Designing a nanobody against the excisionase DUF1233

The nanobody covered a largely hydrophobic surface of the excisionase DUF1233 from Betaproteobacteria, formed by two helices and a loop near the N terminus. Nothing was measured: the structures and outcomes are all computed predictions.

Target sequence: MDDIVTLPVKWVRADAYCRLTGEPMEAVLKRAQDGIWAAGKHYKRTGPRTLWINLIEATKWVDQQPHVESSFPRGSKSGSGNTAAA

Starting nanobody: QVQLVESGGGMVQPGGSLRLSCAASGFTGRVSYESWVRRAPGKGPEWVSVINVKRGATSYADSVEGRFTISRDNAKNTLYLQMNSLKPEDTALYYCARLVSSRGEVTLYWGQGTQVTVSS

The predicted pose of the binder on its target:
């Protein structure tokens, strides 16, 4: 485990993660705040403004999220996109 | 068999340039990231640069930003690191690394490295 934990490609600064993925920082912070991402697994803090993201675990998490297909903005009244809903 | 093979290392004088290559073969999963990592004598590994393969977005360590450029040739499945304005501090064994998603797993692969020596 020590070699994987010490490999710098595993842990990136949160701002680098956002540049690499296109995700906004607020989404990353909310996952941590809401417990969707776990401390020590998906992220860690080494200081008040020093947040690190585990690229391996973050990538696994994204790969596990269902693809959401939507033709319309959230809250749209169009029924054509929801014909398969129950 | 998956394989990453680094090449292009050598000896140069300070201020010189080198271009490292990393040829990849045998991979079947989705490549998320590729990166360069270096290990100087007596030190632990230091991340140098990373590219998001799908997006093309890049990031660099502060110590190399402005001097090094990461890039890919998708047709040749080859990663590059253009190193300019080399300093003695850049002397290290340079590894390429690849983060691959397959069957719900994410695995980090790395090669044997290529030596870069900048002598003053």
């Amino acid at each position: 485990m020590d070699d994987i934990v010490t490999l710098p490609v595993k842990w990136v600064r949160a701002d680098a993660y956002c540049r690499l993925t296109g995700e906004p920082m607020e989404a990353v912070l909310k996952r941590a705040q809401d417990g969707i991402w776990a401390a020590g697994k998906h992220y860690k803090r080494t200081g008040p403004r020093t947040l690190w993201i585990n690229l391996i675990e973050a990538t696994k998490w994204v790969d596990q999220q269902p693809h959401v297909e939507s033709s319309f903005p959230r809250g749209s009244k169009s029924g054509s996109g929801n014909t398969a809903a129950a | 068999q998956v394989q990453l093979v680094e090449s292009g290392g050598g000896m140069v004088q300070p201020g010189g340039s080198l271009r490292l290559s990393c040829a990849a073969s045998g991979f079947t999963g989705r490549v998320s990231y590729e990166s360069w990592v270096r290990r100087a004598p007596g030190k632990g590994p230091e991340w140098v640069s990373v590219i998001n393969v799908k997006r093309g977005a890049t990031s660099y360590a502060d110590s190399v930003e402005g001097r090094f450029t990461i890039s890919r040739d998708n047709a040749k499945n080859t990663l590059y690191l253009q190193m300019n304005s080399l300093k003695p501090e850049d002397t290290a064994l340079y590894y390429c690394a690849r983060l691959v998603s397959s069957r719900g797993e994410v695995t980090l692969y790395w090669g044997q490295g290529t030596q870069v020596t900048v002598s003053s």

Residues are numbered sequentially along each chain, without an antibody numbering scheme, and belong to the binder unless assigned to the target. Initially, CDR2 and Tyr33 of CDR1 gathered around target Leu20. CDR3 lay along the target helix bearing Ile56, Thr59 and Asp63, while framework residues met the target loop at Pro8 and Val9. Each round mutated the best design so far, the parent sequence, which was replaced only when a variant was predicted to improve on it.

1. Ser32His + Arg55Ser, compared with the parent sequence, was predicted to roughly preserve affinity. In CDR1, His32 rested against target Thr59, which serine had only grazed. In CDR2, Ser55 gave up arginine's hydrogen bond to the target Leu20 backbone and its contact with target Thr21. A gain and a loss may have cancelled, or both may have mattered little. Neither mutation was kept.

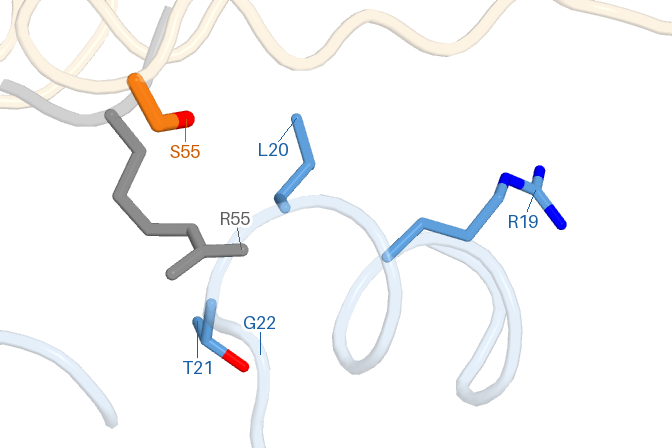
Arg55Ser beside target Leu20 and Thr21, with the old side chain gray, the new one orange and target residues blue. Here and below, any dashes link polar atoms that lie close in one sampled model; the text goes by what most predictions agree on, which may be fewer bonds.

2. The modelled grip of the Ser32His + Val50Leu variant tightened. His32 again met target Thr59, and the longer leucine at CDR2 position 50 reached target Leu55 as well as Leu20, plausibly burying more hydrophobic surface. Leu99 gained contact with target Thr59, although Arg30 lost its salt bridge to target Asp63. This round could not separate the two mutations, and both entered the parent sequence.

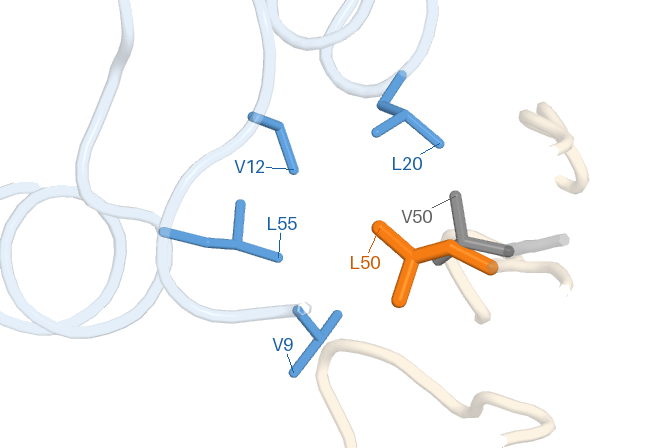
Val50Leu with target Val9, Val12, Leu20 and Leu55.

3. The Asn52Phe variant was expected to bind less strongly. Asn52 in CDR2 had lain against target Leu20 and hydrogen-bonded to its backbone. Phenylalanine's side chain cannot make that bond and needs more room. Either could explain the result, but the variant could not be placed reliably on the target, so its contacts were unknown.

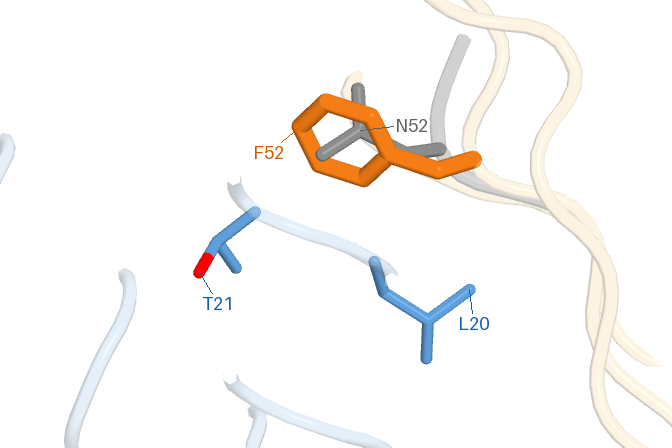
Asn52Phe with target Leu20 and Thr21.

4. For Tyr33Glu + Arg55Leu, predicted affinity fell far below that of the parent sequence. Tyr33 had covered target Leu20 and Leu55, and Arg55 had bonded to the target backbone. No dependable binding arrangement emerged. A carboxylate between two leucines would probably be costly to bury, though its effect could not be separated from the loss of arginine.

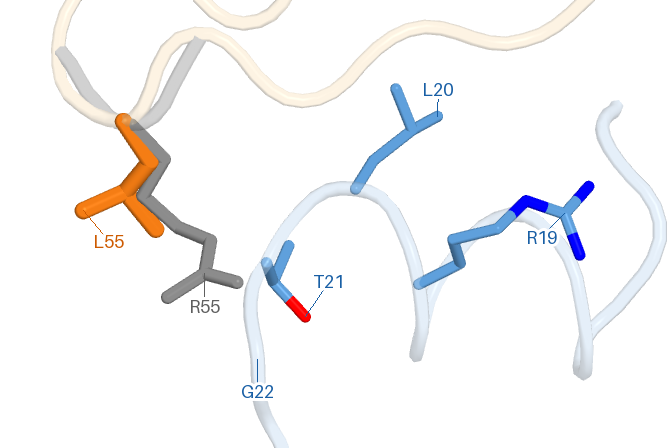
Arg55Leu near target Leu20 and Thr21, with the variant laid onto the earlier design's pose.

5. Leu108Phe was worth a look, because it greatly improved computed binding. In the parent sequence, this CDR3 leucine only brushed target Leu7, whereas the phenyl ring settled against target Ile56, probably filling hydrophobic space that had been left open. The Arg30 salt bridge to target Asp63 returned and Trp47 reached target Val12, while Leu50 drew away from target Leu55 and Asn52 lost its packing against target Leu20. Phe108 was carried forward.

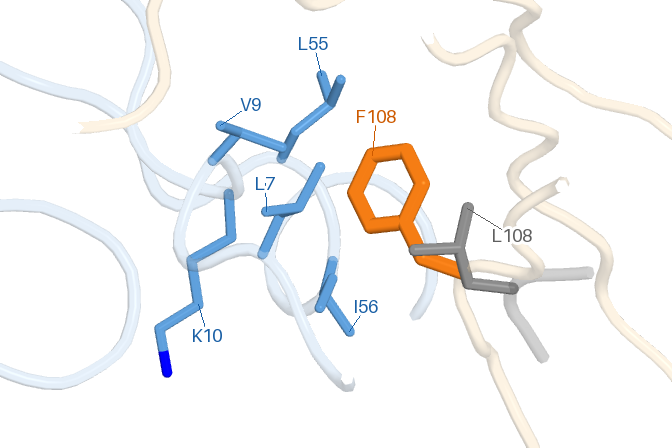
Leu108Phe with target Leu7, Val9, Leu55 and Ile56.

6. Asn52Gln + Thr58Trp was predicted to reduce affinity relative to the parent sequence. Glutamine, one methylene longer, touched target Leu20 but lost the backbone hydrogen bond, suggesting that the amide's reach mattered. Also in CDR2, Trp58 met Ala84 near the target's C terminus, where threonine had skimmed target Arg19 and Leu20. Leu50 regained target Leu55, but the Arg30 salt bridge disappeared. The added packing apparently did not make up for the lost polar contacts.

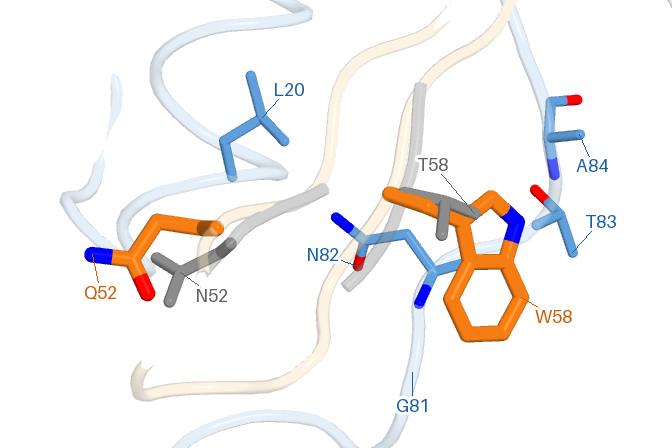
Asn52Gln + Thr58Trp with target Leu20 and Gly81 to Ala84, the old binder laid onto the new pose.

7. The predicted hold of the Val106Met variant loosened. At this CDR3 position, both side chains contacted target Ile56, Thr59 and Lys60. Elsewhere, His32 gained target Asp63 and Leu50 gained target Leu55, but framework Trp47 lost target Val12 and a hydrogen bond to the target Trp11 backbone. The longer methionine may have nudged the whole binder out of its seating.

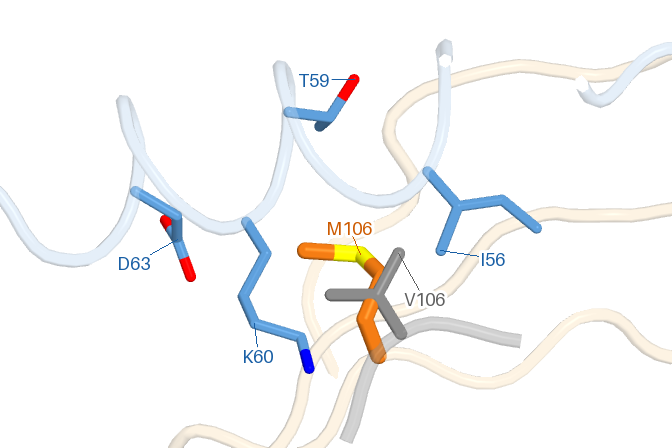
Val106Met with target Ile56, Thr59, Lys60 and Asp63.

8. The Leu50Val variant probably bound less strongly, according to the prediction. This reversal isolated one mutation from round 2 and supported a contribution from Leu50 itself. Both residues contacted target Leu20, so the contacts did not explain the difference, although leucine's extra carbon may have filled the space better.

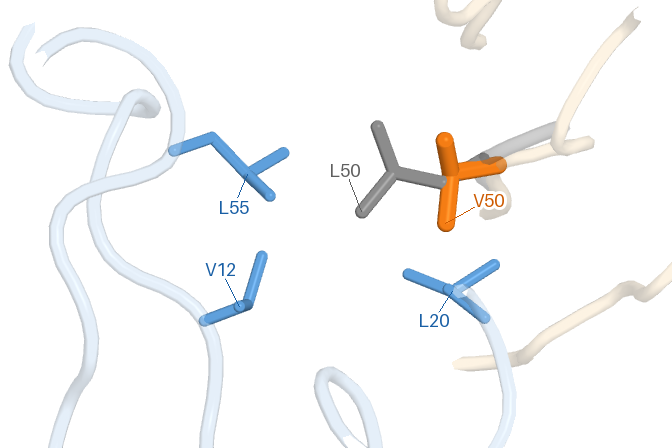
Leu50Val with target Val12, Leu20 and Leu55.

9. For Leu50Lys, computed affinity dropped steeply. Leucine had offered target Leu20 a nonpolar partner, and the lysine variant had no trustworthy placement. A likely reason is that a charged amine would have to shed water among hydrophobic neighbours that offer nothing in return.

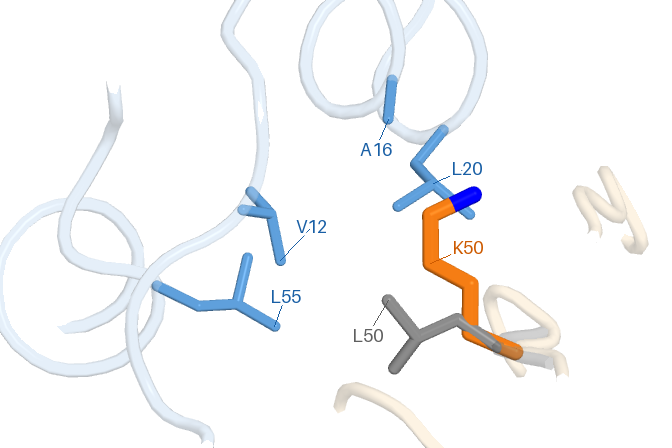
Leu50Lys near target Val12, Ala16, Leu20 and Leu55, with the variant overlaid on the earlier pose.

10. Leu50Phe + Ile51Leu deserved attention because it impaired predicted binding. Phe50 reached beyond target Leu20 to target Val12 and Leu55, and Asn52 regained packing on target Leu20, while position 51 lost its faint contact there. Trp47, however, lost target Val12 and its bond to target Trp11. The ring may have competed with Trp47 for space, though Ile51Leu could also have contributed.

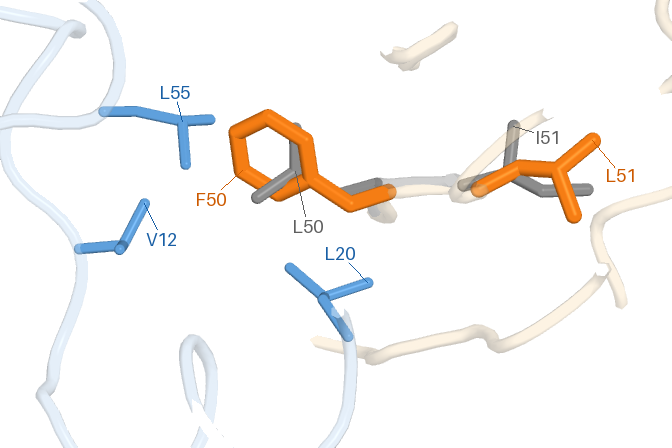
Leu50Phe + Ile51Leu with target Val12, Leu20 and Leu55.

11. Ser59Arg + Leu99Met was predicted to reduce affinity sharply. Ser59 in CDR2 had hydrogen-bonded to target Arg19 and touched target Leu20, while Leu99 in CDR3 had lain on target Leu55 and Thr59. The variant's position was uncertain. Repulsion between the two arginines and a poorer fit of the flexible methionine were both plausible causes.

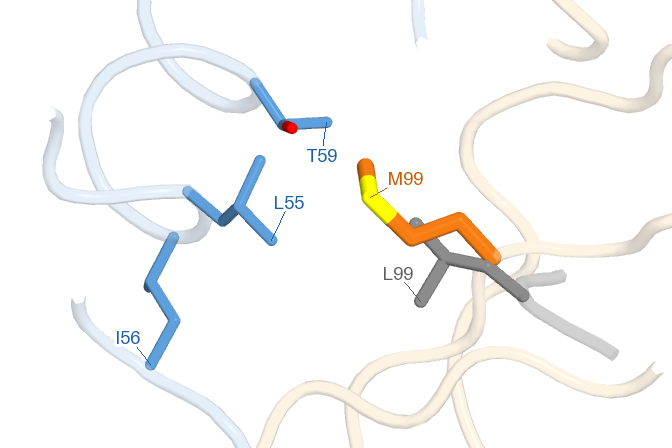
Leu99Met with target Leu55, Ile56 and Thr59.

12. The modelled grip of the Thr58Gln variant neither tightened nor loosened appreciably. Like threonine, glutamine only skimmed target Arg19 and Leu20, suggesting that a polar side chain here contributed little. The parent sequence kept Thr58.

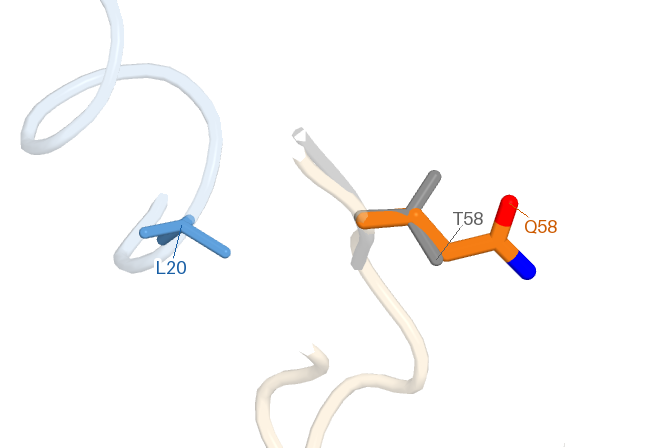
Thr58Gln with target Leu20.

13. The Arg30Phe + Phe108Val variant was expected to bind far less strongly. In CDR1, Phe30 forfeited the salt bridge to target Asp63 and found no lasting partner. Val108 still met target Ile56, but with a much smaller side chain. Leu50 gained target Leu55, while Trp47 lost its hold on target Trp11 and Val12. Lost charge, lost bulk or both could have been responsible.

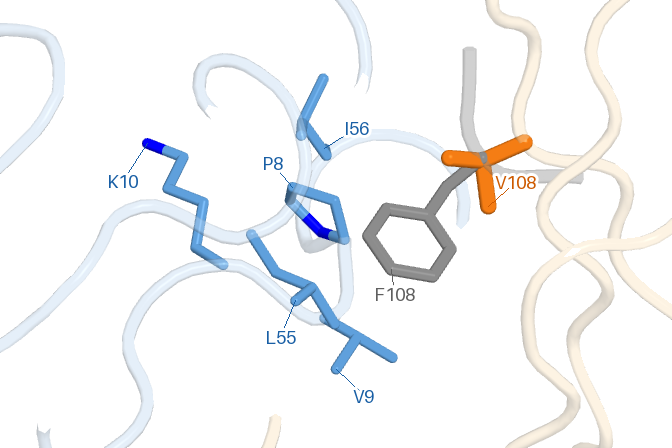
Phe108Val with target Val9, Leu55 and Ile56.

14. For Leu50Phe + Ser101Gly, predicted affinity fell. Glycine removed the CDR3 hydroxyl that had bonded to target Asp63. Phe50 again spanned target Val12, Leu20 and Leu55, and Trp47 again lost contacts, now with target Val9, Trp11 and Val12. The repetition strengthened the case for crowding, although Phe50 had not been tested alone.

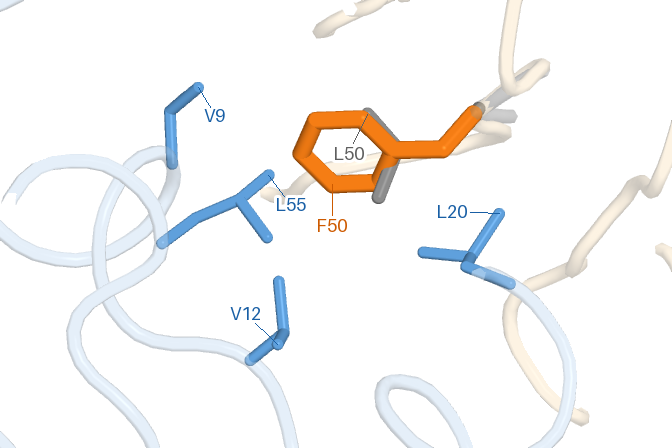
Leu50Phe with target Val9, Val12, Leu20 and Leu55.

15. Arg55Thr + Gly104Trp was notable because it severely impaired computed binding. Thr55 scarcely reached target Leu20, losing the backbone bond there and the contact with target Thr21. In CDR3, Gly104 had grazed target Lys60, while tryptophan made no consistent contact. Removing Arg55 had been tolerated in round 1, so the loop may have needed glycine's flexibility, but the contacts did not settle this.

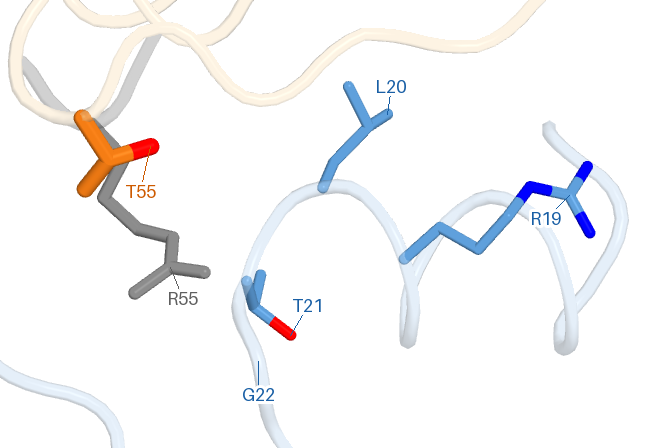
Arg55Thr with target Arg19 to Gly22.

16. His32Tyr + Tyr33Met was predicted to leave affinity about level with the parent sequence. Tyr32 kept target Thr59 and added packing and a hydrogen bond with target Asp63, as Ser101 lost its own bond there. Met33 retained target Leu20 but not Leu55. Arg39 formed a salt bridge with target Asp2 and Trp47 met target Lys10, while Pro45 lost target Pro8 and Val106 lost target Ile56. These exchanges appeared to balance, and the pair was not kept.

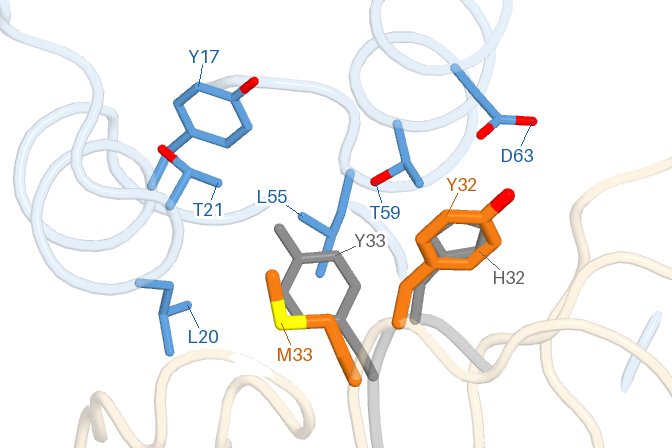
His32Tyr + Tyr33Met with target Leu20, Leu55, Thr59 and Asp63.

17. The predicted hold of the Tyr33Met + Ser59Trp variant tightened. Met33 again kept only target Leu20. Trp59 traded serine's hydrogen bond to target Arg19 for a broad contact across target Ala16, Arg19 and Leu20, and the Thr58 backbone bonded to that arginine instead. Trp47 added target Lys10 and Leu55, while Pro45 lost target Pro8. An indole covering the helix was a plausible source of the gain, but neither mutation was isolated. Both were kept.

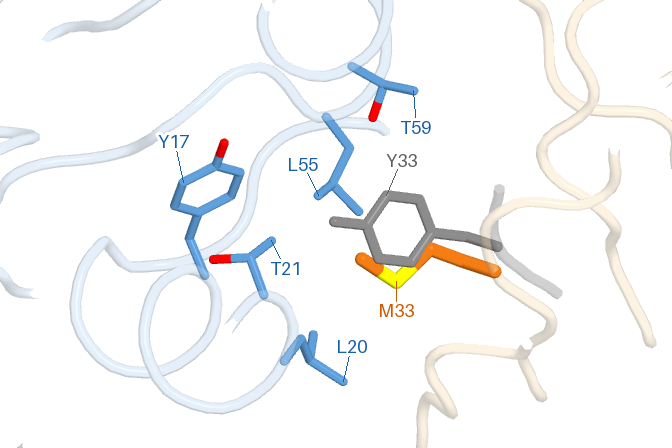
Tyr33Met with target Tyr17, Leu20, Leu55 and Thr59.

18. The Leu50Trp + Val106Glu variant was expected to bind much less strongly. It had no reliable placement, leaving only the old contacts as a guide. Tryptophan may have overfilled the space beside target Leu20. Glutamate put a charge where valine had fitted against target Ile56, Thr59 and Lys60, and the nearby lysine apparently did not rescue the pair, which was dropped.

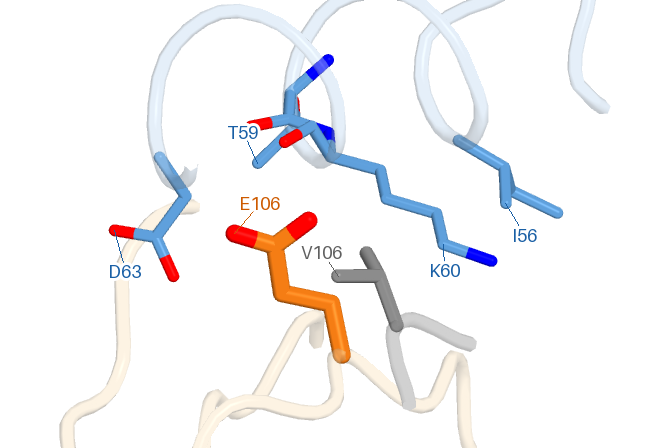
Val106Glu near target Ile56, Thr59, Lys60 and Asp63, with the variant overlaid on the earlier pose.

The best design came from round 17. It carried Ser32His + Tyr33Met + Val50Leu + Ser59Trp + Leu108Phe and was predicted to bind far better than the start, with a confidently modelled interface.

Final nanobody: QVQLVESGGGMVQPGGSLRLSCAASGFTGRVHMESWVRRAPGKGPEWVSLINVKRGATWYADSVEGRFTISRDNAKNTLYLQMNSLKPEDTALYYCARLVSSRGEVTFYWGQGTQVTVSS

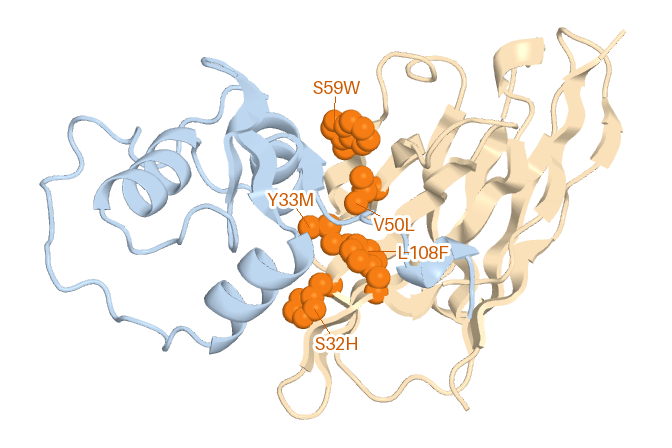
The final complex, with the target pale blue, the binder pale orange and side chains that differ from the start as orange spheres.

The predictions favored well-sized hydrophobic side chains over target Leu20, Leu55 and Ile56. The clearest evidence supported an aromatic Phe108, a medium-sized Leu50 and a compact Val106. Met33 and Trp59 were favored as a pair around target Leu20, while His32 and Leu99 covered target Thr59. Framework Trp47 also seemed important, since its loss of target Trp11 and Val12 repeatedly accompanied weaker predicted binding.

Around this core, the favored designs kept polar partners: the short amide of Asn52 for the target Leu20 backbone, and Arg30 and Ser101 for target Asp63. The predictions argued against lysine or valine at position 50, phenylalanine at 52 and methionine at 106. With less certainty, because the mutations came in pairs, they also disfavored aromatic rings at 50, glutamate at 33 or 106, arginine facing target Arg19, and bulk at Gly104.